The target is a hemerythrin-like domain-containing protein from the Parcubacteria group.

Target sequence: MSKAVAILMEEHQKILKVIQALLKQCDMVEKKGLVNLDFFAKAIDFIKNYADKFHHAKEEDILFVELNKDSAAMHCNPIQQMLYEHDLGRNCVKELEIGVKKNDPAKVLNGGRGYVNLLQQHIYKEDNILYPMADEALNNKAKNEILAKFEEVAKKYSETNKKYELFLNDL

Starting antibody Fv, with its heavy chain (HC) and light chain (LC) each numbered sequentially: VH: EVQLLESGGGLVQPGGSLRLSCAASGFTFSKYNMAWVRQAPGKGLEWVSLLSDRGGAAYYADSVKGRFTISRDNSKNTLFLQMNRLRVEDTAVYFCVRNLMPVEGDEQLWGRGTLVTVSS VL: DIQMTQSPSTLSASVGDRVTMTCRASQTVNSWLAWYQQKPGKAPKLLIYQASSLESGIPSRFSGSGSGTEFTLTISSLQPDDVATYYCQQQYSGPTFGLGTKVEIK

Backbone model:
């Protein structure tokens, strides 16, 4: 397992922790009809910035770009489905955000539970199918270039990501 | 007024090409996923293509891959479908659709459709 | 592409009847399924999304259920205004439609 893939899988564990907390809060909304505005605001912020602008952007702009090169030699290419699922997840977050803003429990539940169900399976497929395929298809030069670019992105987001470590600790 | 207006349909021979346009008005065009859905006369709905609101990612039905290209020009609020190597089975009314992957809070919007007839 | 199979192709019932129709996906779509109503000469109208969530403005006599590969649309008490063709659409991948169920009044 390359260091680049290990970084992405570690980030998945953080995302899984947040979406498990999100699911529990959705259950409370269903039971009590009350939306925990502080939690949902922090969860949405994490999803938009950590899960999407940081994590998925590294996949879309760096990893998937390298995997689409002819030199990667992938026989089965699931990248289009992974990109589609990223878009689907973004739509779930839009619905969740509207639900929180308008204090609409039905929208909070549809967006929130939709996101959890999608991302759990999405992460499973990446960790167990796509990432092993990527490690097999990429040569060492490509893996080193990917890692270097991931390290540049990590440096750019280092201060922002401290906020999310605090959020994760309070879950 | 929020609307979608398709144009560019017509009669074409098999193997020919057409370019469909969809003019959007009354909303922030770049904010939405856009799609083409077709319906052959007396038949059901068939998804043709989808263009995401982010990054221009495009998705195609298996029946049109390699022949059709979806695109948008956000400065002109216009969605396009370039159709090449047309076949008789491509004969249909082609609908422009806003928000085929629905997001609550913004209504899914369908145009009137434009008829494409592929016949020798 | 995920193939969607609807049954029955035509359904005839009386006003007030409970009507059910089914949709089967060729592979799991989890809960990413929508139902549409289309009347002749009109654009399709979204009824249900995410398998069971009722769209705003749609009468409560419409309901959806199912997950994975098997889904059902139910009209609890059929009204004359419900005469239409109904389509399912999966939204887990490239969003393909079923072939439709035409609902008629006896």
């Amino acid at each position: 397992m390359s260091k680049a893939v290990a970084i992405l899988m570690e980030e998945h564990q953080k995302i899984l922790k947040v979406i498990q907390a999100l699911l529990k809060q959705c259950d409370m909304v269903e039971k009590k009809g009350l939306v925990n505005l502080d939690f949902f605001a922090k969860a949405i912020d994490f999803i938009k910035n950590y899960a999407d602008k940081f994590h998925h952007a590294k996949e879309e702009d760096i990893l998937f770009v390298e995997l689409n090169k002819d030199s990667a030699a992938m026989h089965c290419n699931p990248i289009q489905q992974m990109l589609y699922e990223h878009d689907l997840g973004r739509n779930c977050v839009k619905e969740l955000e509207i639900g929180v803003k308008k204090n609409d429990p039905a929208k909070v539940l549809n967006g929130g539970r939709g996101y959890v169900n999608l991302l759990q399976q999405h992460i499973y497929k990446e960790d167990n199918i796509l990432y092993p395929m990527a490690d097999e298809a990429l040569n060492n030069k490509a893996k080193n270039e990917i890692l270097a670019k991931f390290e540049e992105v990590a440096k750019k987001y280092s201060e922002t990501n401290k906020k999310y470590e605090l959020f994760l600790n309070d879950l | 007024e929020v609307q979608l207006l398709e144009s560019g349909g017509g009669l074409v021979q098999p193997g020919g090409s057409l370019r469909l346009s969809c003019a959007a008005s009354g909303f922030t065009f770049s904010k939405y996923n856009m799609a083409w859905v077709r319906q052959a006369p007396g038949k059901g709905l068939e998804w043709v293509s989808l263009l995401s609101d982010r990054g221009g990612a495009a998705y195609y039905a298996d029946s049109v891959k390699g022949r059709f290209t979806i695109s948008r020009d956000n400065s002109k609020n216009t969605l396009f479908l370039q159709m090449n190597r047309l076949r008789v089975e491509d004969t249909a009314v082609y609908f422009c659709v806003r928000n085929l992957m629905p997001v609550e809070g913004d209504e899914q919007l369908w145009g009137r459709g434009t008829l494409v007839t592929v016949s020798s | 592409d995920i193939q969607m199979t609807q049954s029955p192709s035509t359904l005839s019932a009386s006003v007030g009847d409970r009507v059910t129709m089914t949709c089967r996906a060729s592979q799991t779509v989890n809960s990413w399924l929508a139902w549409y109503q289309q009347k002749p000469g009109k654009a399709p109208k979204l009824l249900i999304y995410q398998a069971s969530s009722l769209e705003s403005g749609i009468p409560s006599r419409f309901s959806g259920s199912g997950s994975g590969t098997e889904f059902t649309l139910t009209i609890s008490s059929l009204q004359p205004d419900d005469v239409a063709t109904y389509y399912c659409q999966q939204q887990y991948s490239g969003p393909t439609f079923g072939l439709g169920t035409k609902v008629e009044i006896k």

All structures and binding effects described here were computed, and none has been tested by experiment.

## Variant 1

The first variant changed HC Gly105 to Asn, LC Trp32 to Leu and LC Ser93 to Thr. Gly105 had grazed target Ile98 and Lys107, Trp32 in CDR-L1 had covered target Leu88, Cys92 and Gly114, and Ser93 had hydrogen-bonded to target Gln81 and Tyr84.

Predicted binding was much weaker than for the starting design, which remained the running best. Leu32 only brushed Leu88, Asn105 found no steady partner, and Thr93 lost the bond to Gln81. Leucine may be too small for that nonpolar patch, though any of the substitutions could have contributed.

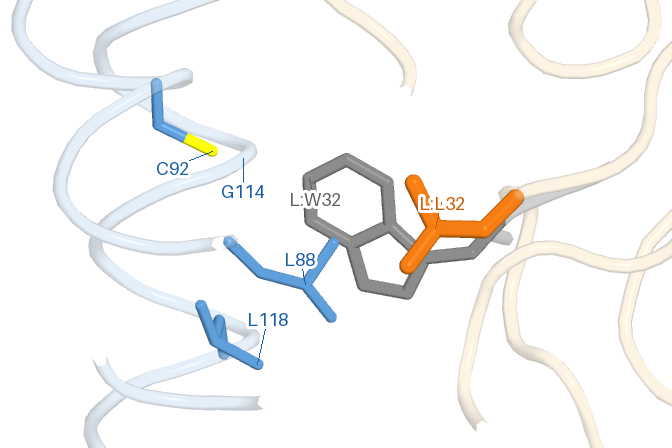
LC Trp32 to Leu beside target Leu88, Cys92, Gly114 and Leu118, with the old side chain gray, the new one orange and target residues blue. Here and below, any dashes link polar atoms that lie close in one sampled model; a bond that most other predictions lack is treated as absent in the text.

## Variant 2

HC Asn33 to Asp, HC Leu50 to Gln and HC Arg54 to Lys came together. Asn33 had lightly touched target Asn91, Leu50 had rested against target Tyr84, and Arg54 had formed salt bridges with target Asp52 and Glu60.

By the model, this variant was far less likely to bind. It could not be placed reliably on the target, so its contacts are unknown. A polar amide may suit the Tyr84 ring poorly, and lysine may bridge two carboxylates less well than arginine.

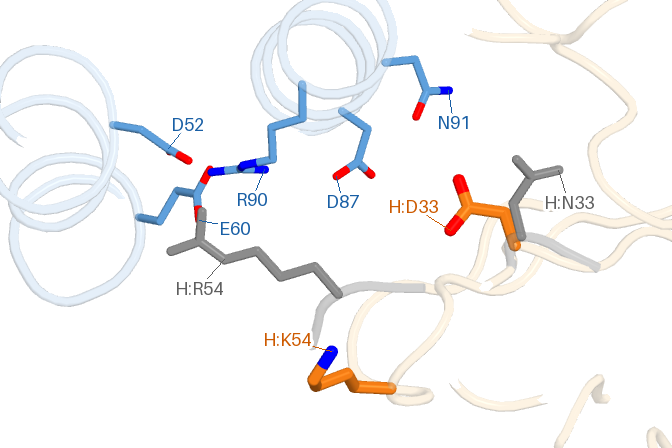
HC Arg54 to Lys and Asn33 to Asp, overlaid on the earlier pose near target Asp52, Glu60, Asp87, Arg90 and Asn91.

## Variant 3

The only substitution was HC Ala57 to Arg in CDR-H2, where alanine had just reached target Asp87.

Predicted binding was essentially unchanged, and the starting design stayed the running best. Arg57 formed salt bridges with target Glu60 and Asp87 and lay against Leu83, but also approached target Arg90. Repulsion and the cost of shedding water may have offset the attraction.

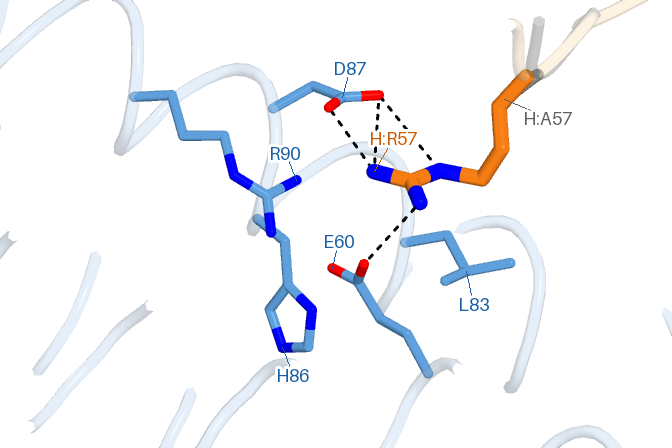
HC Ala57 to Arg among target Glu60, Leu83, His86, Asp87 and Arg90.

## Variant 4

This variant changed LC Gln91 to His in CDR-L3. The glutamine's backbone had hydrogen-bonded to target Tyr84.

Predicted binding was reduced. His91 lacked that bond and only skimmed target Tyr84 and Leu88. Because histidine has the same backbone groups, the loss probably reflected a shift of the loop in this setting.

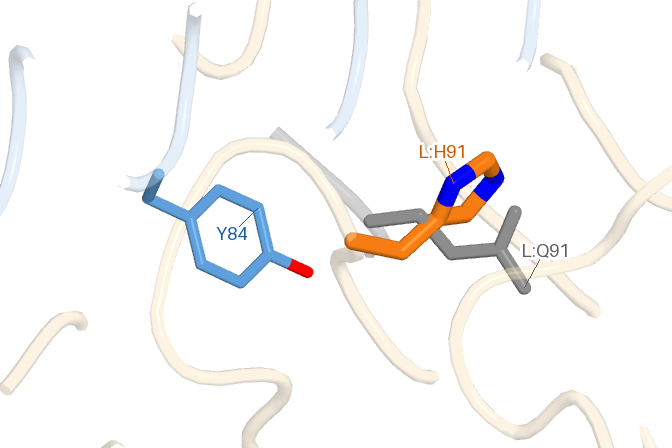
LC Gln91 to His beside target Tyr84.

## Variant 5

HC Ser52 to His and HC Asp53 to Lys were combined with LC Asn30 to Asp. Ser52 had been in faint contact with target Asp87, Asp53 had paired with target Lys94, and Asn30 had hydrogen-bonded to target Gln121.

The model rated this variant much less likely to bind and found no dependable arrangement for the complex. Putting a positive charge opposite Lys94 is a plausible cause, as is crowding by His52, but these were not separated.

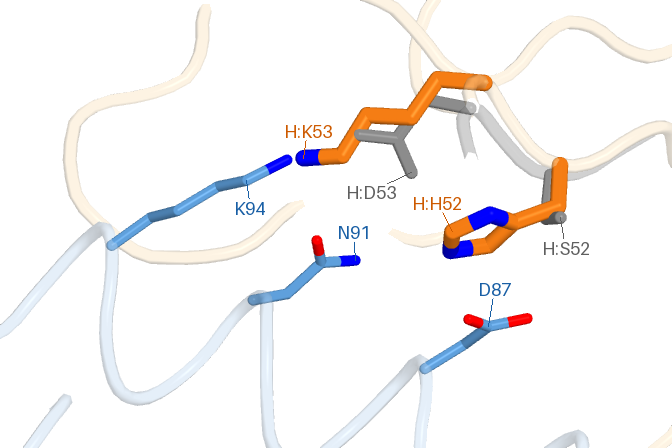
HC Ser52 to His and Asp53 to Lys, overlaid on the earlier pose near target Asp87, Asn91 and Lys94.

## Variant 6

Next came HC Tyr59 to Arg, LC Tyr92 to Phe and LC Gly94 to Leu. Tyr59 had lain against target Tyr84, hydrogen-bonding to its backbone and to target Asp87. Tyr92 had bonded to target Gln81 and Lys125, while Gly94 had grazed Tyr84.

Predicted binding fell sharply. Arg59 formed a salt bridge with Asp87 but left Tyr84, Phe92 lost the Lys125 bond, and Leu94 pressed against target Gln80 and Tyr84. The new contacts may have been poor replacements for the original fit around Tyr84.

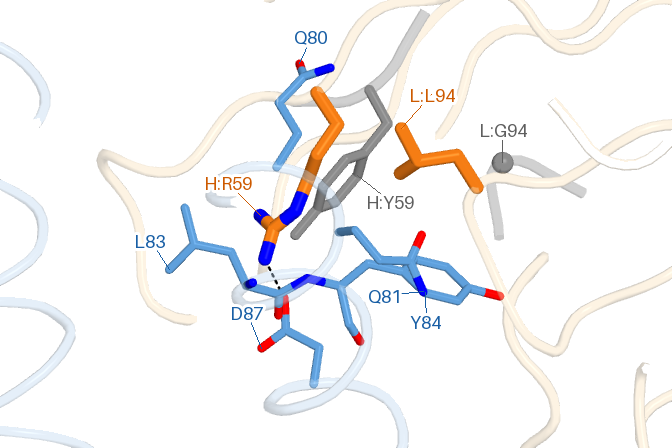
HC Tyr59 to Arg and LC Gly94 to Leu near target Gln80, Gln81, Leu83, Tyr84 and Asp87.

## Variant 7

The substitutions were HC Ala57 to Lys, HC Glu104 to Asp and LC Trp32 to His. Ala57 had sat at the edge of target Asp87, Glu104 in CDR-H3 had touched target Glu95 and paired with Lys107, and Trp32 had spanned target Leu88, Cys92 and Gly114.

The result was weaker predicted binding. Lys57 paired with target Glu60 and Asp87, and Asp104 kept the Lys107 salt bridge, but His32 reached only Leu88. Poorer coverage by a smaller, more polar ring may explain part of the decline.

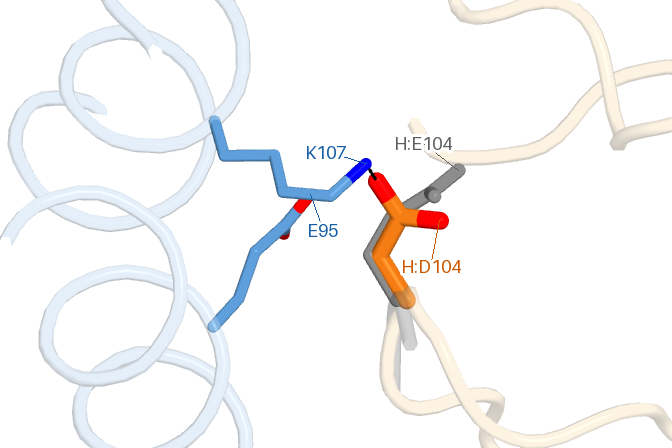
HC Glu104 to Asp beside target Glu95 and Lys107.

## Variant 8

HC Ala57 to Val and HC Tyr59 to Thr accompanied LC Asn30 to Ser. Ala57 had brushed target Asp87, Tyr59 had engaged target Tyr84 and Asp87, and Asn30 had bonded to target Gln121.

This combination was less likely to bind, by the model. Val57 met target Leu83, but Thr59 touched only Gln80, and Ser30 lost the Gln121 bond. The shorter side chains at 59 and 30 probably could not reach their former partners.

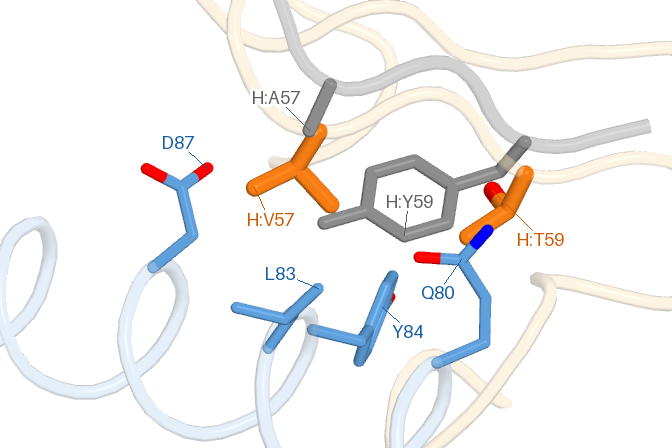
HC Tyr59 to Thr and Ala57 to Val near target Gln80, Leu83, Tyr84 and Asp87.

## Variant 9

This variant carried HC Ala58 to Val, HC Glu104 to Ser and LC Ser93 to Asn. Ala58 had grazed target Gln80, Glu104 had paired with target Lys107, and Ser93 had bonded to target Gln81 and Tyr84.

Predicted binding was greatly reduced. Val58 remained marginal, Ser104 touched target Lys94 with no salt bridge, and Asn93 lost both hydrogen bonds. LC Asn30 also let go of target Gln121. These scattered polar losses likely added up.

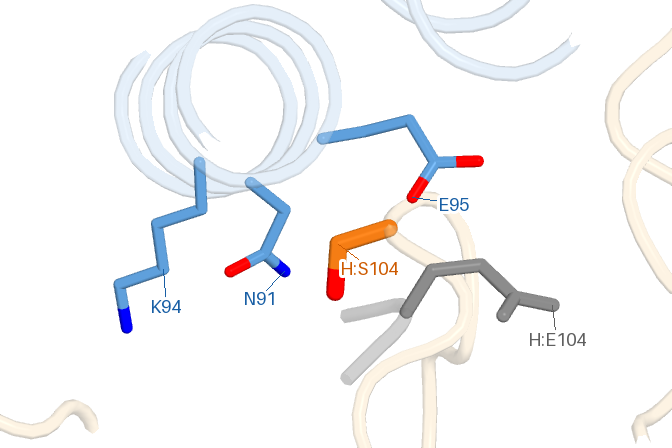
HC Glu104 to Ser near target Asn91, Lys94 and Glu95, with the old binder overlaid on the new pose.

## Variant 10

The HC received Lys31 to Arg, Tyr59 to Arg and Val103 to Leu. Lys31 had lightly contacted target Lys94, Tyr59 had held target Tyr84 and Asp87, and Val103 had nestled against target Asn91 and Lys94.

Predicted binding was far weaker, and the variant's placement was too uncertain to assign contacts. Every variant that replaced Tyr59 had now fared poorly, suggesting that its ring matters, although other substitutions were always present.

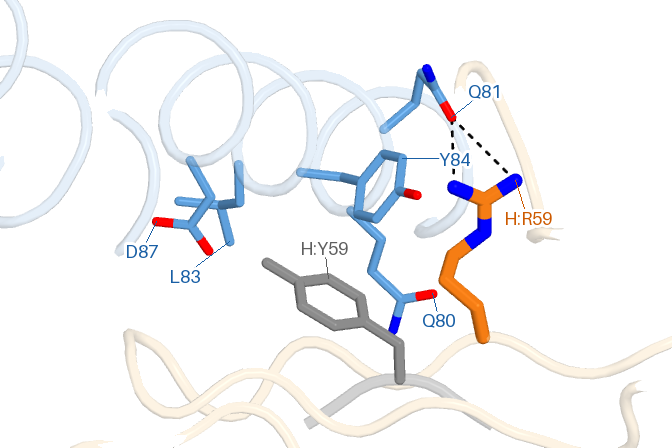
HC Tyr59 to Arg near target Gln80, Gln81, Leu83, Tyr84 and Asp87.

## Variant 11

HC Leu50 to Phe was tried alone, at a CDR-H2 position that lay against target Tyr84.

It left the design far less likely to bind, by the model. Phe50 still touched Tyr84, and LC Pro95 joined it, but LC Ser93 lost its backbone bond to that residue. The larger ring may have disturbed a snug site.

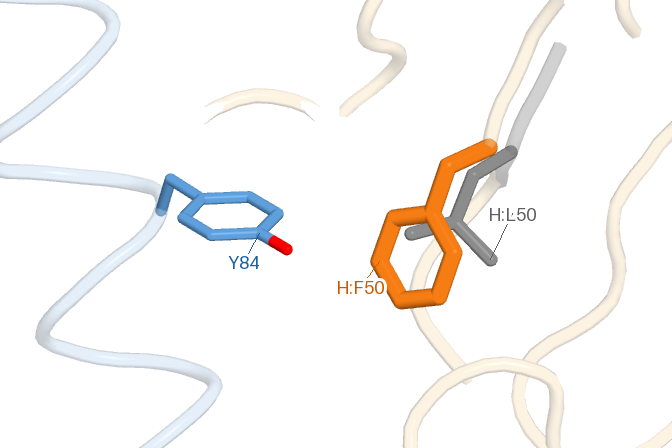
HC Leu50 to Phe beside target Tyr84.

## Variant 12

HC Ala57 to Arg, LC Trp32 to Phe and LC Gly94 to Pro were introduced together. Ala57 and Gly94 had only skimmed target Asp87 and Tyr84, respectively, while Trp32 had covered target Leu88, Cys92 and Gly114.

Predicted binding improved, and this variant became the running best with all three substitutions. Phe32 kept the tryptophan's contacts and added target Leu118, which LC Tyr92 now also touched. Arg57 rested on target Leu83, and Pro94 on Tyr84. Phenylalanine may fit the nonpolar patch more closely, offering more flat surface than leucine without the polarity of histidine.

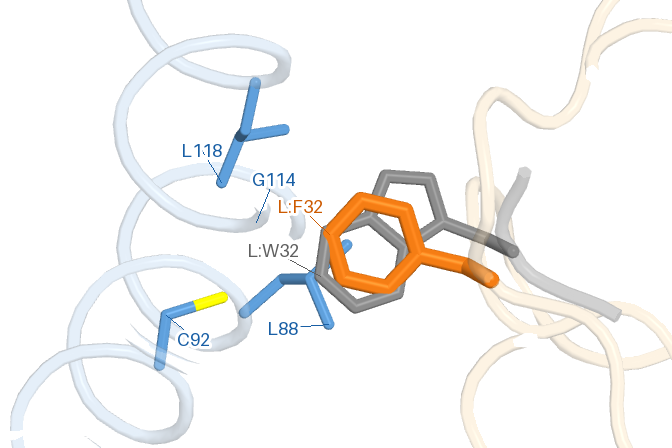
LC Trp32 to Phe against target Leu88, Cys92, Gly114 and Leu118.

## Variant 13

In the new running best, the substitution LC Pro94 to Gly restored the starting residue. The proline had leaned on target Tyr84.

Predicted binding was stronger, making this the running best, with HC Arg57 and LC Phe32 retained. Gly94 hardly met Tyr84, but contacts shifted elsewhere. HC Ser52 bonded to target Asp87, HC Glu104 reached target Ile98, and LC Gln50 gained a backbone bond to target Asn110. Meanwhile HC Asp53 lost its salt bridge to target Lys94, and HC Tyr59 its bonds to target Leu83 and Asp87. The contacts give no clear explanation, though glycine's flexibility may have let CDR-L3 settle more comfortably.

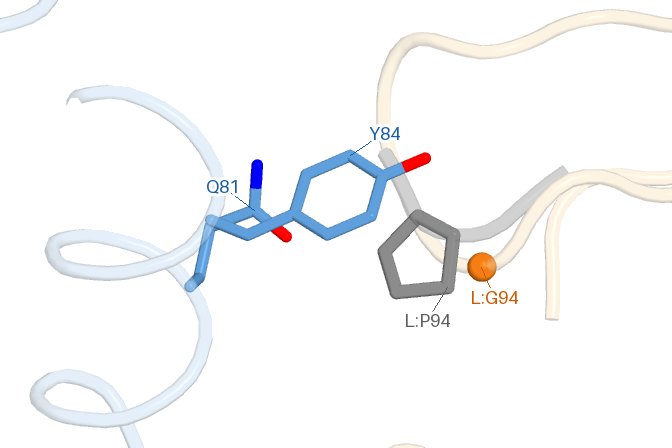
LC Pro94 to Gly near target Gln81 and Tyr84.

## Variant 14

HC Ala58 to Thr, LC Gln91 to His and LC Tyr92 to Arg were added to the running best. Their backbones had bonded to target Gln80, Tyr84 and Gln81, respectively, and Tyr92 had also bonded to target Glu85 and Lys125.

Predicted binding stayed about level, so none was carried forward. Thr58 lost the Gln80 bond, while His91 kept the Tyr84 bond it had lacked in variant 4. Arg92 paired with Glu85 and contacted target Leu118 and Gln121, but sat near the like-charged Lys125. Gains and losses may have canceled.

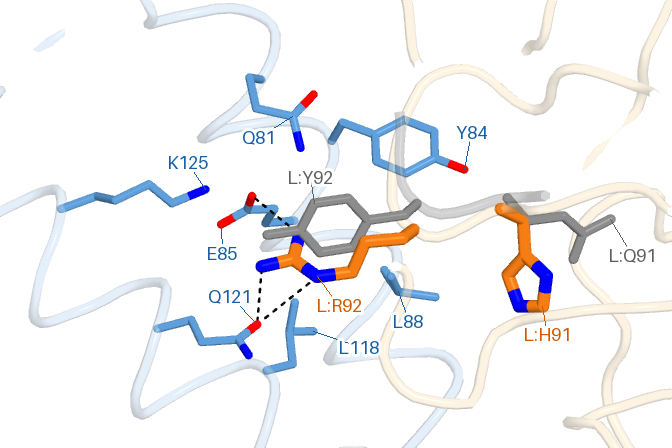
LC Tyr92 to Arg and Gln91 to His among target Gln81, Tyr84, Glu85, Leu88, Leu118, Gln121 and Lys125.

## What the target wants

Variant 13 was the best design overall, with a confidently modeled interface and stronger predicted binding than the start. It differed by HC Ala57 to Arg and LC Trp32 to Phe. Since Arg57 alone changed little, Phe32 probably contributed, but it was never tried by itself.

Final sequence: VH: EVQLLESGGGLVQPGGSLRLSCAASGFTFSKYNMAWVRQAPGKGLEWVSLLSDRGGRAYYADSVKGRFTISRDNSKNTLFLQMNRLRVEDTAVYFCVRNLMPVEGDEQLWGRGTLVTVSS VL: DIQMTQSPSTLSASVGDRVTMTCRASQTVNSFLAWYQQKPGKAPKLLIYQASSLESGIPSRFSGSGSGTEFTLTISSLQPDDVATYYCQQQYSGPTFGLGTKVEIK

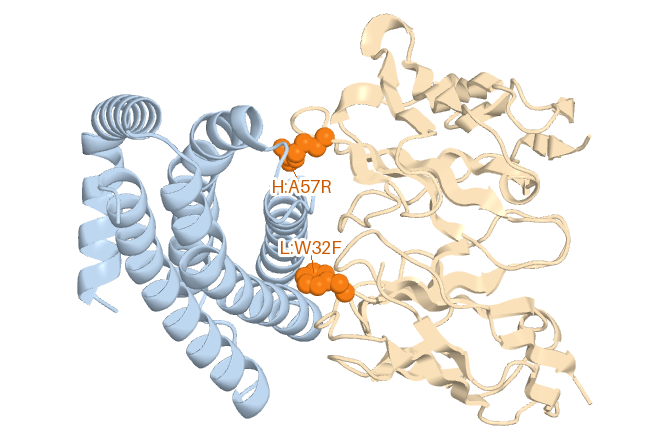
The final complex, with the target pale blue, the binder pale orange and side chains that differ from the start as orange spheres.

The predictions favor a close fit around target Tyr84, with leucine at HC 50, tyrosine at HC 59, methionine at HC 101, a backbone hydrogen bond from LC Gln91 and glycine at LC 94. On the patch formed by target Leu88, Cys92 and Leu118, they favor a nonpolar aromatic ring at LC 32, with phenylalanine in the best design.

Around these sites, the favored designs kept an acid at HC 104 for target Lys107 and hydrogen-bonding side chains at LC 30 and 93 for target Gln121 and Gln81. Arginine was tolerated at HC 57, opposite target Glu60 and Asp87.

The predictions argue against extra bulk at HC 50, proline at LC 94 and, less certainly, smaller or more polar residues at LC 32 or the loss of HC Tyr59. New salt bridges beside target Arg90 or Lys125 brought no clear predicted gain.